# Mutating a nanobody against a Turicibacter HTH-like domain-containing protein

Target, an HTH-like domain-containing protein from Turicibacter: MEELRLGKALRELYNQAAQAQDRVIMLYLFGVKHGKMIVEKQLSLSYILCYAQLPESYRSEIEKGIKLGQYVKAIER

Starting nanobody, numbered sequentially along the chain: EVQLVESGGGLVQPGGSLRLSCTTSTSISRARIAGWYRQAPGKQRELVASIRKDGKTDYADSMKGRFTISRDNARNTVFLEMNNLTTEDTAVYYCNAIYRGSDDYVLSYWGQGTQVTVSS

Structure prediction before any mutation:
Amino acid sequence: MEELRLGKALRELYNQAAQAQDRVIMLYLFGVKHGKMIVEKQLSLSYILCYAQLPESYRSEIEKGIKLGQYVKAIER
Amino acid sequence: EVQLVESGGGLVQPGGSLRLSCTTSTSISRARIAGWYRQAPGKQRELVASIRKDGKTDYADSMKGRFTISRDNARNTVFLEMNNLTTEDTAVYYCNAIYRGSDDYVLSYWGQGTQVTVSS
């Protein structure tokens, strides 16, 4: 189930932030890494956020990351 | 605080069936996601099935076709029908409900678990 797996991935990225200010960057990174699949499969960001146990308001930041992913790729390391 | 109480577990022979129930202390119709997880001794808790507020269901691949999740909003109850059970299905089964609070946060609640034992 894609929304559940993506929600877990989002929570893991969010928890990896070393400082609170890096948490927004992790939302952007999630959007960059997974945005193509989310758009192509019409997955629900609202349910992804529910599975991640994160606020609905974080949808706008993830959407910015999805848009950014049209121009950049995440570094694999 | 939302209270979840599981019931319907027990001992069953391989090939048998069980129906688990999870009754919530508040309206289950307001839960965004309700689900069943299980944990066998020495293993991590794993998803069995989930049901969304919009009625969409999801199953772990190994449960597909054998297990059915449903909910009855009028009785504040989520069900898991388990068929063709094998010894590998032996675990504690936990109910989970995820609500969205008025402050935009997600609240996740767990039941105490019900034991399912599949043994001849």
């Amino acid at each position: 189930m894609e929304e559940l797996r993506l929600g877990k991935a989002l929570r893991e990225l969010y928890n990896q932030a070393a400082q609170a200010q890096d948490r927004v960057i992790m939302l952007y990174l999630f959007g960059v890494k997974h945005g193509k699949m989310i758009v192509e499969k019409q997955l629900s960001l609202s349910y992804i956020l529910c599975y991640a146990q994160l606020p609905e308001s974080y949808r706008s930041e993830i959407e910015k990351g999805i848009k950014l992913g049209q121009y950049v790729k995440a570094i694999e390391r | 605080e939302v209270q979840l109480v599981e019931s319907g577990g027990g001992l069953v022979q391989p090939g048998g069936s069980l129906r688990l129930s999870c009754t919530t202390s508040t309206s289950i119709s307001r839960a965004r996601i309700a689900g069943w997880y299980r944990q066998a001794p020495g293993k991590q808790r794993e998803l069995v099935a989930s049901i969304r507020k919009d009625g969409k269901t999801d199953y772990a691949d190994s449960m597909k076709g054998r297990f059915t999740i449903s909910r009855d909003n009028a009785r504040n109850t989520v069900f898991l029908e388990m068929n063709n059970l094998t010894t590998e299905d032996t675990a504690v089964y936990y109910c989970n409900a995820i609500y969205r609070g008025s402050d935009d946060y997600v609240l996740s609640y767990w039941g105490q678990g019900t034991q399912v034992t599949v043994s001849s």

All structures and binding effects here were computed and would need experimental confirmation.

## D104G

The binder's Asp104, in CDR3, lay against target Pro55, Glu56 and Ser57, hydrogen-bonding to the latter two. In the D104G mutant, the binder's predicted hold was about the same, so the starting design stayed. Glycine only grazed the target, suggesting that the aspartate's bonds were dispensable.

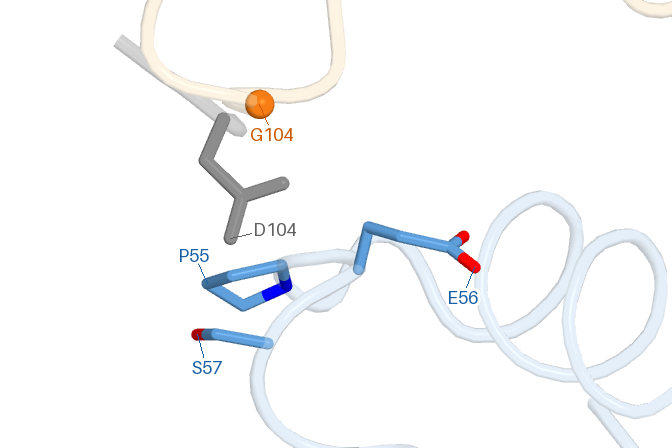
D104G near target Pro55, Glu56 and Ser57, with the old side chain gray, the new residue orange and the target blue. These views use one predicted model apiece and draw its polar contacts as dashes; only those that persist from model to model count as bonds in the text.

## S50L/D104R

This mutant changed binder Asp104 again, along with CDR2's Ser50, which brushed target Met1 and Tyr51. Predicted binding stayed roughly where it was, and neither mutation was kept. Leu50 packed against target Leu4 and Tyr51, but Arg104 made little contact and binder Arg100 lost its salt bridge to target Glu56. Gains and losses may have cancelled.

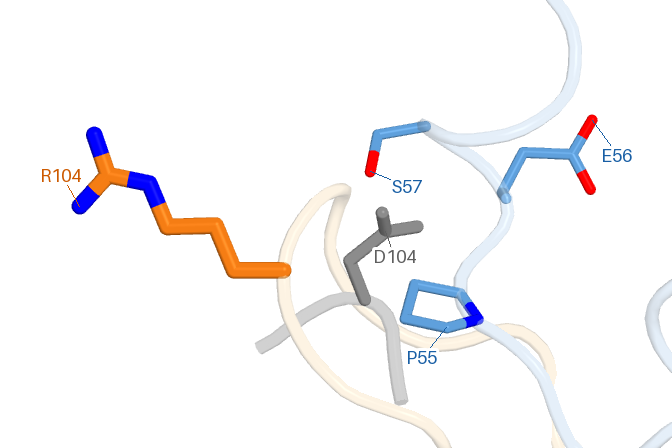
D104R beside target Pro55, Glu56 and Ser57.

## R52P/I98T/Y105H

The binder's Arg52, in CDR2, formed a salt bridge with target Glu3 and leaned on Tyr47. In CDR3, Ile98 skimmed target Cys50, while Tyr105 had no steady partner. The combination impaired predicted binding and was dropped. No reliable pose emerged; losing the salt bridge or constraining the backbone with proline could have contributed.

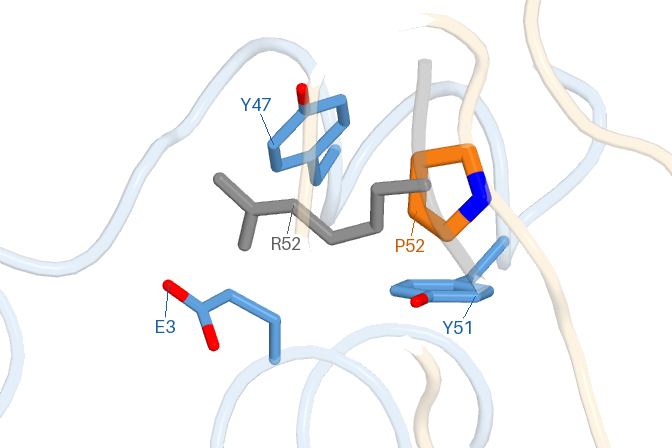
R52P beside target Glu3, Tyr47 and Tyr51.

## I33V/D58N/R100W

CDR1's Ile33 touched target Tyr47 and Tyr51, CDR2's Asp58 touched target Met1, and CDR3's Arg100 paired with target Glu56. With all three replaced, the nanobody was predicted to be an inferior binder and was set aside. Its placement was uncertain. Tryptophan cannot form a salt bridge, a plausible cause that this mutant did not isolate.

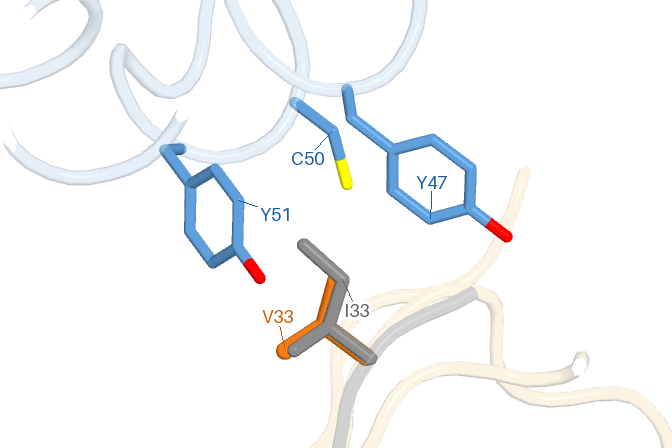
I33V with target Tyr47, Cys50 and Tyr51.

## Y105V

Binder Tyr105 made no lasting contact with the target. Y105V was computed to be a probably neutral change and was not retained. Valine found no steady partner either, which likely explained the indifference.

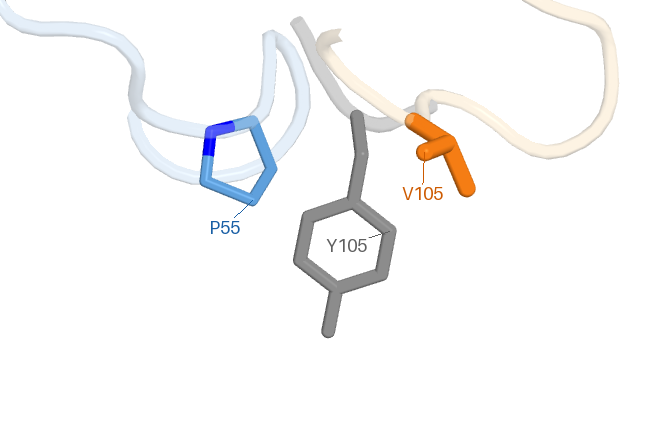
Y105V near target Pro55.

## R52L

Here binder Arg52, the partner of target Glu3 and Tyr47, changed alone. In the R52L mutant, the modelled hold was weaker, so arginine stayed. The complex could not be placed reliably. Leucine offers hydrocarbon without charge or comparable reach, so the pairing with Glu3 probably mattered.

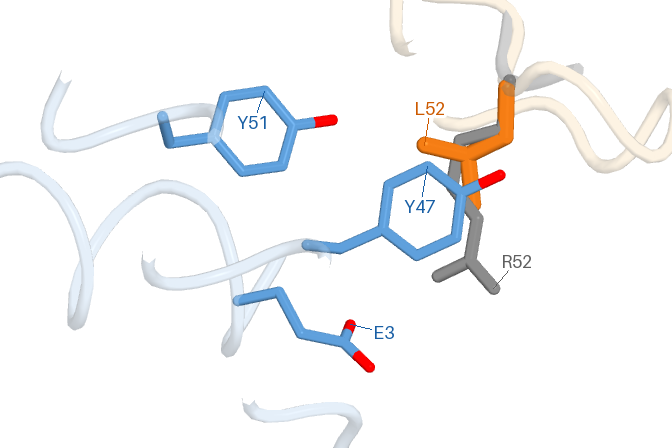
R52L laid onto the earlier design's pose, with target Glu3, Tyr47 and Tyr51.

## I33F/D58I

Binder Ile33 rested on target Tyr47 and Tyr51, and binder Asp58 on target Met1. When it came to I33F/D58I, predicted binding got worse, and the pair was discarded. There was no dependable pose to inspect. Phenylalanine may have crowded the tyrosines, although D58I could also have been responsible.

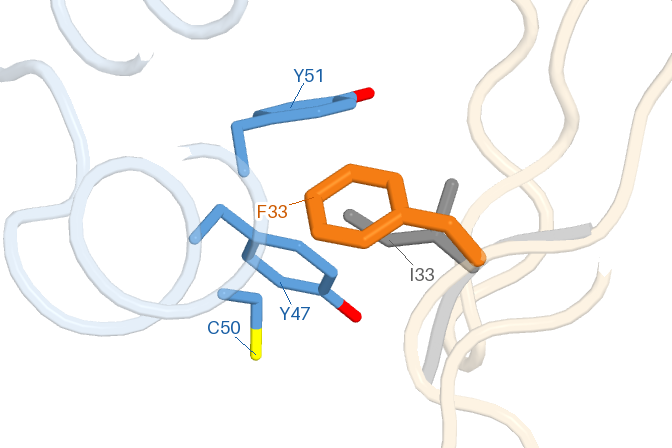
I33F laid onto the earlier design's pose, with target Tyr47, Cys50 and Tyr51.

## R32W

The binder's Arg32, in CDR1, hydrogen-bonded to target Ser46 and touched Cys50. R32W improved predicted binding and became the best design so far. Tryptophan covered target Ser46, Tyr47 and Cys50, while binder Asp54 and Arg100 gained contacts on the same helix. A broad ring apparently suited this surface better than a flexible, charged chain.

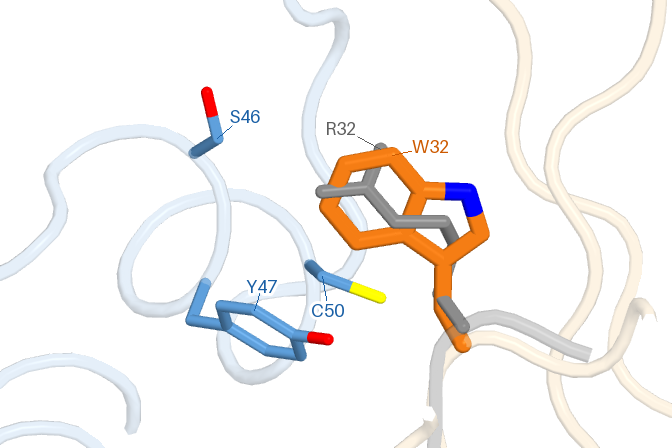
R32W against target Ser46, Tyr47 and Cys50.

## I33F/R52Y

Binder Ile33 now touched target Tyr47, Cys50 and Tyr51, while binder Arg52 met Met1, Tyr47 and Tyr51 and paired with Glu3. With I33F/R52Y installed, the nanobody was predicted to be far inferior to the R32W design, which stayed. No trustworthy pose emerged. Crowding and loss of the salt bridge were both plausible causes.

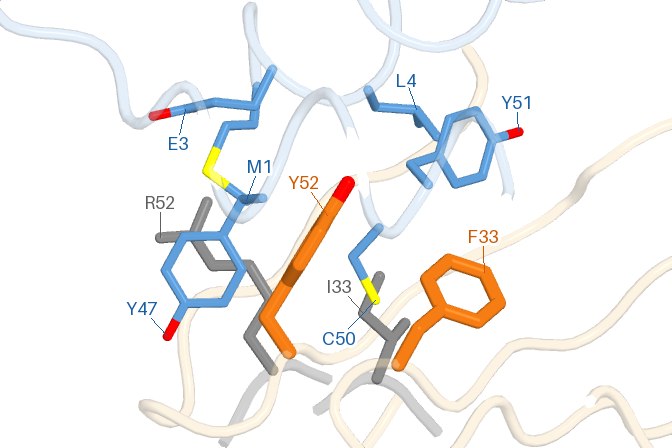
I33F/R52Y among target Met1, Glu3, Tyr47 and Tyr51.

## R100I/S108Q

Binder Arg100 paired with target Glu56, touched Cys50 and hydrogen-bonded to the Ser46 backbone; CDR3's Ser108 grazed target Gln53. The prediction marked R100I/S108Q as a much worse binder, and it was rejected. Its position was unresolved, but losing arginine's charge and reach seemed likelier to matter than altering a marginal contact.

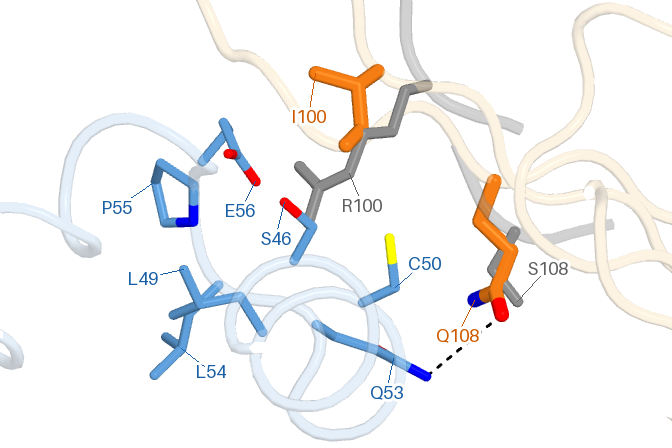
R100I/S108Q near target Ser46, Cys50, Gln53 and Glu56.

## I33V/D104E/V106Y

Binder Ile33 sat on target Tyr47, Cys50 and Tyr51. In CDR3, Asp104 held the target's Pro55 to Ser57 stretch, and Val106 touched target Gln53. In this mutant the predicted hold was stronger, and all three mutations joined R32W.

Val33 kept both target tyrosines, and Glu104 bonded to the backbone of target Glu56 and Ser57. Tyr106 packed against target Leu49, Cys50 and Glu56, hydrogen-bonding to Glu56 and the Ser46 backbone. Its ring and hydroxyl plausibly suited this partly nonpolar, partly polar patch, though credit belonged to the trio.

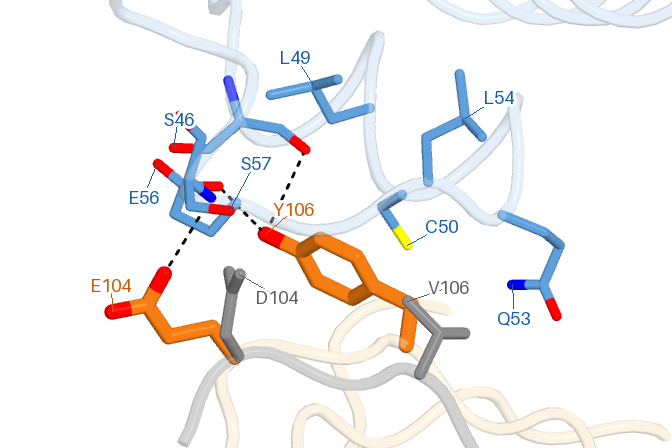
D104E/V106Y with target Ser46, Leu49, Cys50, Glu56 and Ser57.

## Y105M

Binder Tyr105 had by now settled against target Pro55. With Y105M, predicted binding got better, giving a new best design so far. Methionine touched the same proline, so the contacts did not explain the gain.

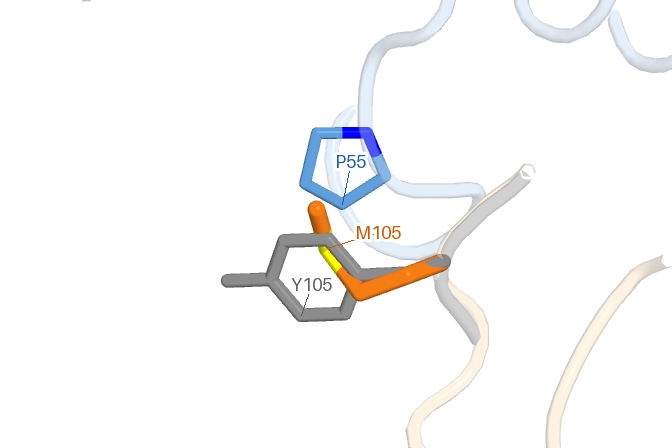
Y105M beside target Pro55.

## M105W/L107N

In CDR3, Met105 lay on target Pro55, and Leu107 lacked a steady partner. M105W/L107N improved predicted binding and was carried forward. Trp105 spanned target Leu54 and Pro55, while Asn107 brushed target Gln53. Wider coverage of this loop may have helped, but the two mutations were not tested separately.

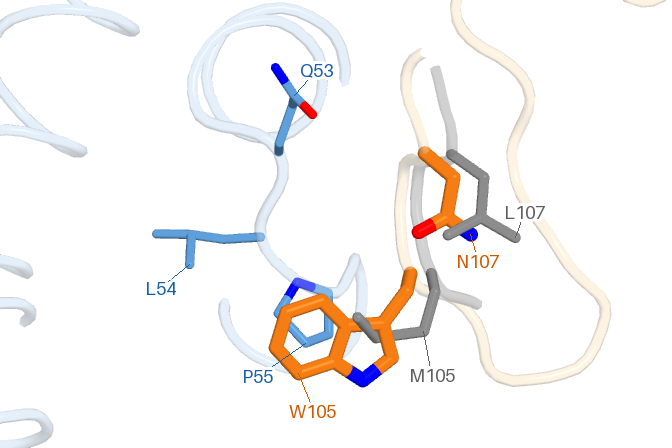
M105W/L107N along target Gln53, Leu54 and Pro55.

## Y106W

Binder Tyr106 packed against target Leu49, Cys50 and Glu56 and hydrogen-bonded to that glutamate. With Y106W installed, the nanobody was predicted to be a far inferior binder, so tyrosine stayed. Tryptophan kept target Leu49 and Cys50 and bonded to the Leu54 backbone, but lost Glu56. Binder Asp54 also let go of target Tyr47, and binder Trp105 of target Leu54. The missing hydroxyl and the extra bulk may both have hurt.

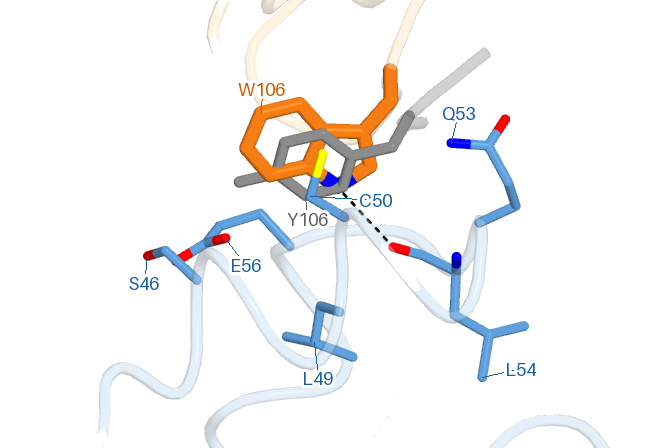
Y106W among target Leu49, Cys50, Leu54 and Glu56.

## D54Y/T57L/D58N

In CDR2, Asp54 met target Tyr47 through packing and a backbone hydrogen bond, while Thr57 grazed target Met1 and Asp58 rested on it. The set was computed to be a probably neutral change and was not kept. Tyr54 and Leu57 had no steady partners, Asn58 retained Met1, and new contacts elsewhere may have compensated. Since D58N and I33V had now each been tolerated, R100W became the likeliest culprit in I33V/D58N/R100W.

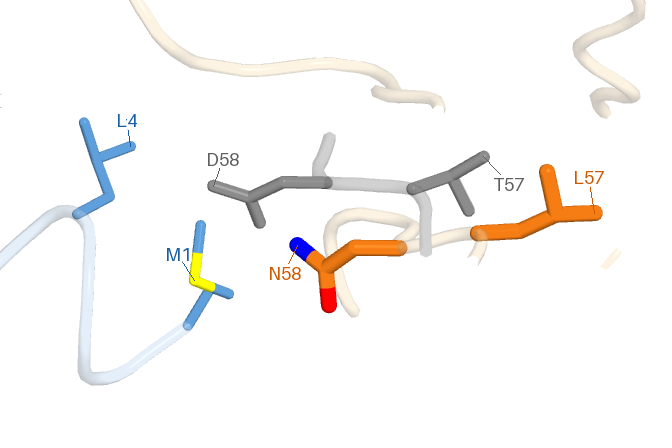
T57L/D58N near target Met1 and Leu4.

## S50P/D54W/Y106I

Binder Ser50 skimmed target Met1, binder Asp54 held Tyr47, and binder Tyr106 covered Leu49, Cys50 and Glu56. In this mutant the predicted hold was far weaker, and it was dropped. No reliable complex was modelled. Isoleucine could not supply tyrosine's hydrogen bond, and proline may have distorted CDR2.

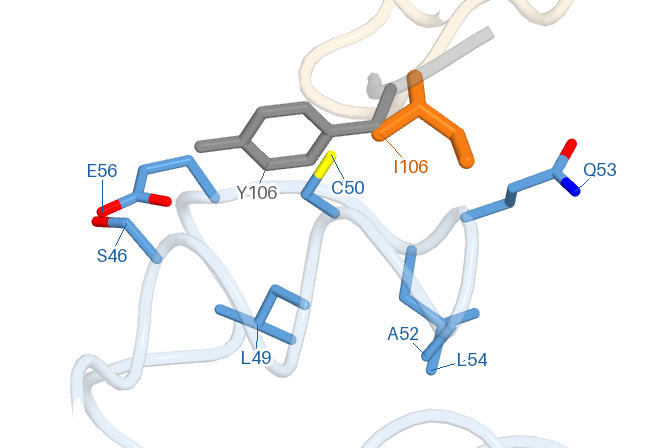
Y106I laid onto the earlier design's pose, with target Leu49, Cys50 and Glu56.

## R52S/R100D/Y106D

Binder Arg52 paired with target Glu3, while binder Arg100 and Tyr106 both engaged target Glu56. When all three changed, predicted binding got much worse, and none of the mutations was kept. The pose was uncertain, but both salt-bridging arginines were gone, and the new aspartates probably repelled Glu56.

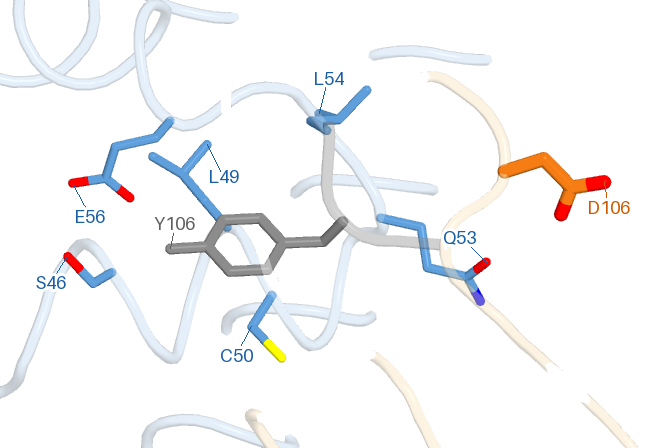
Y106D laid onto the earlier design's pose, with target Leu49, Cys50 and Glu56.

## R32W/I33V/D104E/Y105W/V106Y/L107N and what the predictions favored

The best design overall came from the M105W/L107N step: EVQLVESGGGLVQPGGSLRLSCTTSTSISRAWVAGWYRQAPGKQRELVASIRKDGKTDYADSMKGRFTISRDNARNTVFLEMNNLTTEDTAVYYCNAIYRGSDEWYNSYWGQGTQVTVSS

It was predicted to bind far better than the starting nanobody, with a confidently modelled interface.

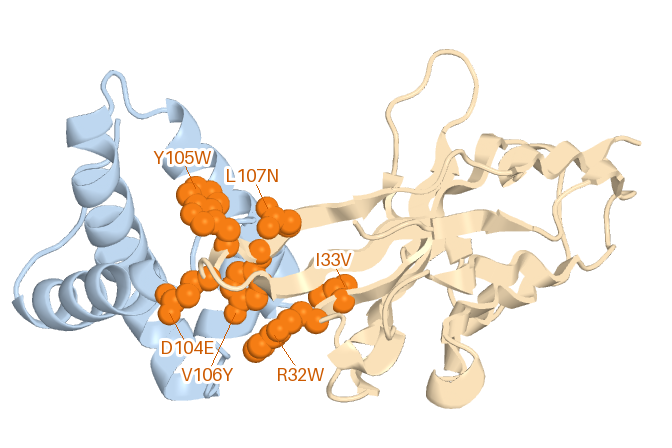
The final complex, with the target pale blue, the binder pale orange and side chains that differ from the start as orange spheres.

The predictions favored long, positive side chains facing the target's glutamates: binder Arg52 at Glu3 and binder Arg100 at Glu56. Every mutant lacking either arginine fared worse, although only Arg52 was changed alone.

On the target helix from Ser46 to Tyr51, they favored a broad tryptophan at binder position 32, an aliphatic valine or isoleucine at 33, and tyrosine at 106, which combined packing with a hydrogen bond to Glu56. The target's Leu54 and Pro55 suited a large, mostly nonpolar residue at binder position 105, once that position reached them. Binder positions 54, 57, 58 and 104 appeared more forgiving.

The predictions argued against removing either arginine or exchanging Tyr106, even for tryptophan. Less certainly, because these appeared only in combinations, they also disfavored phenylalanine at binder position 33, proline in CDR2 and aspartates at 100 and 106.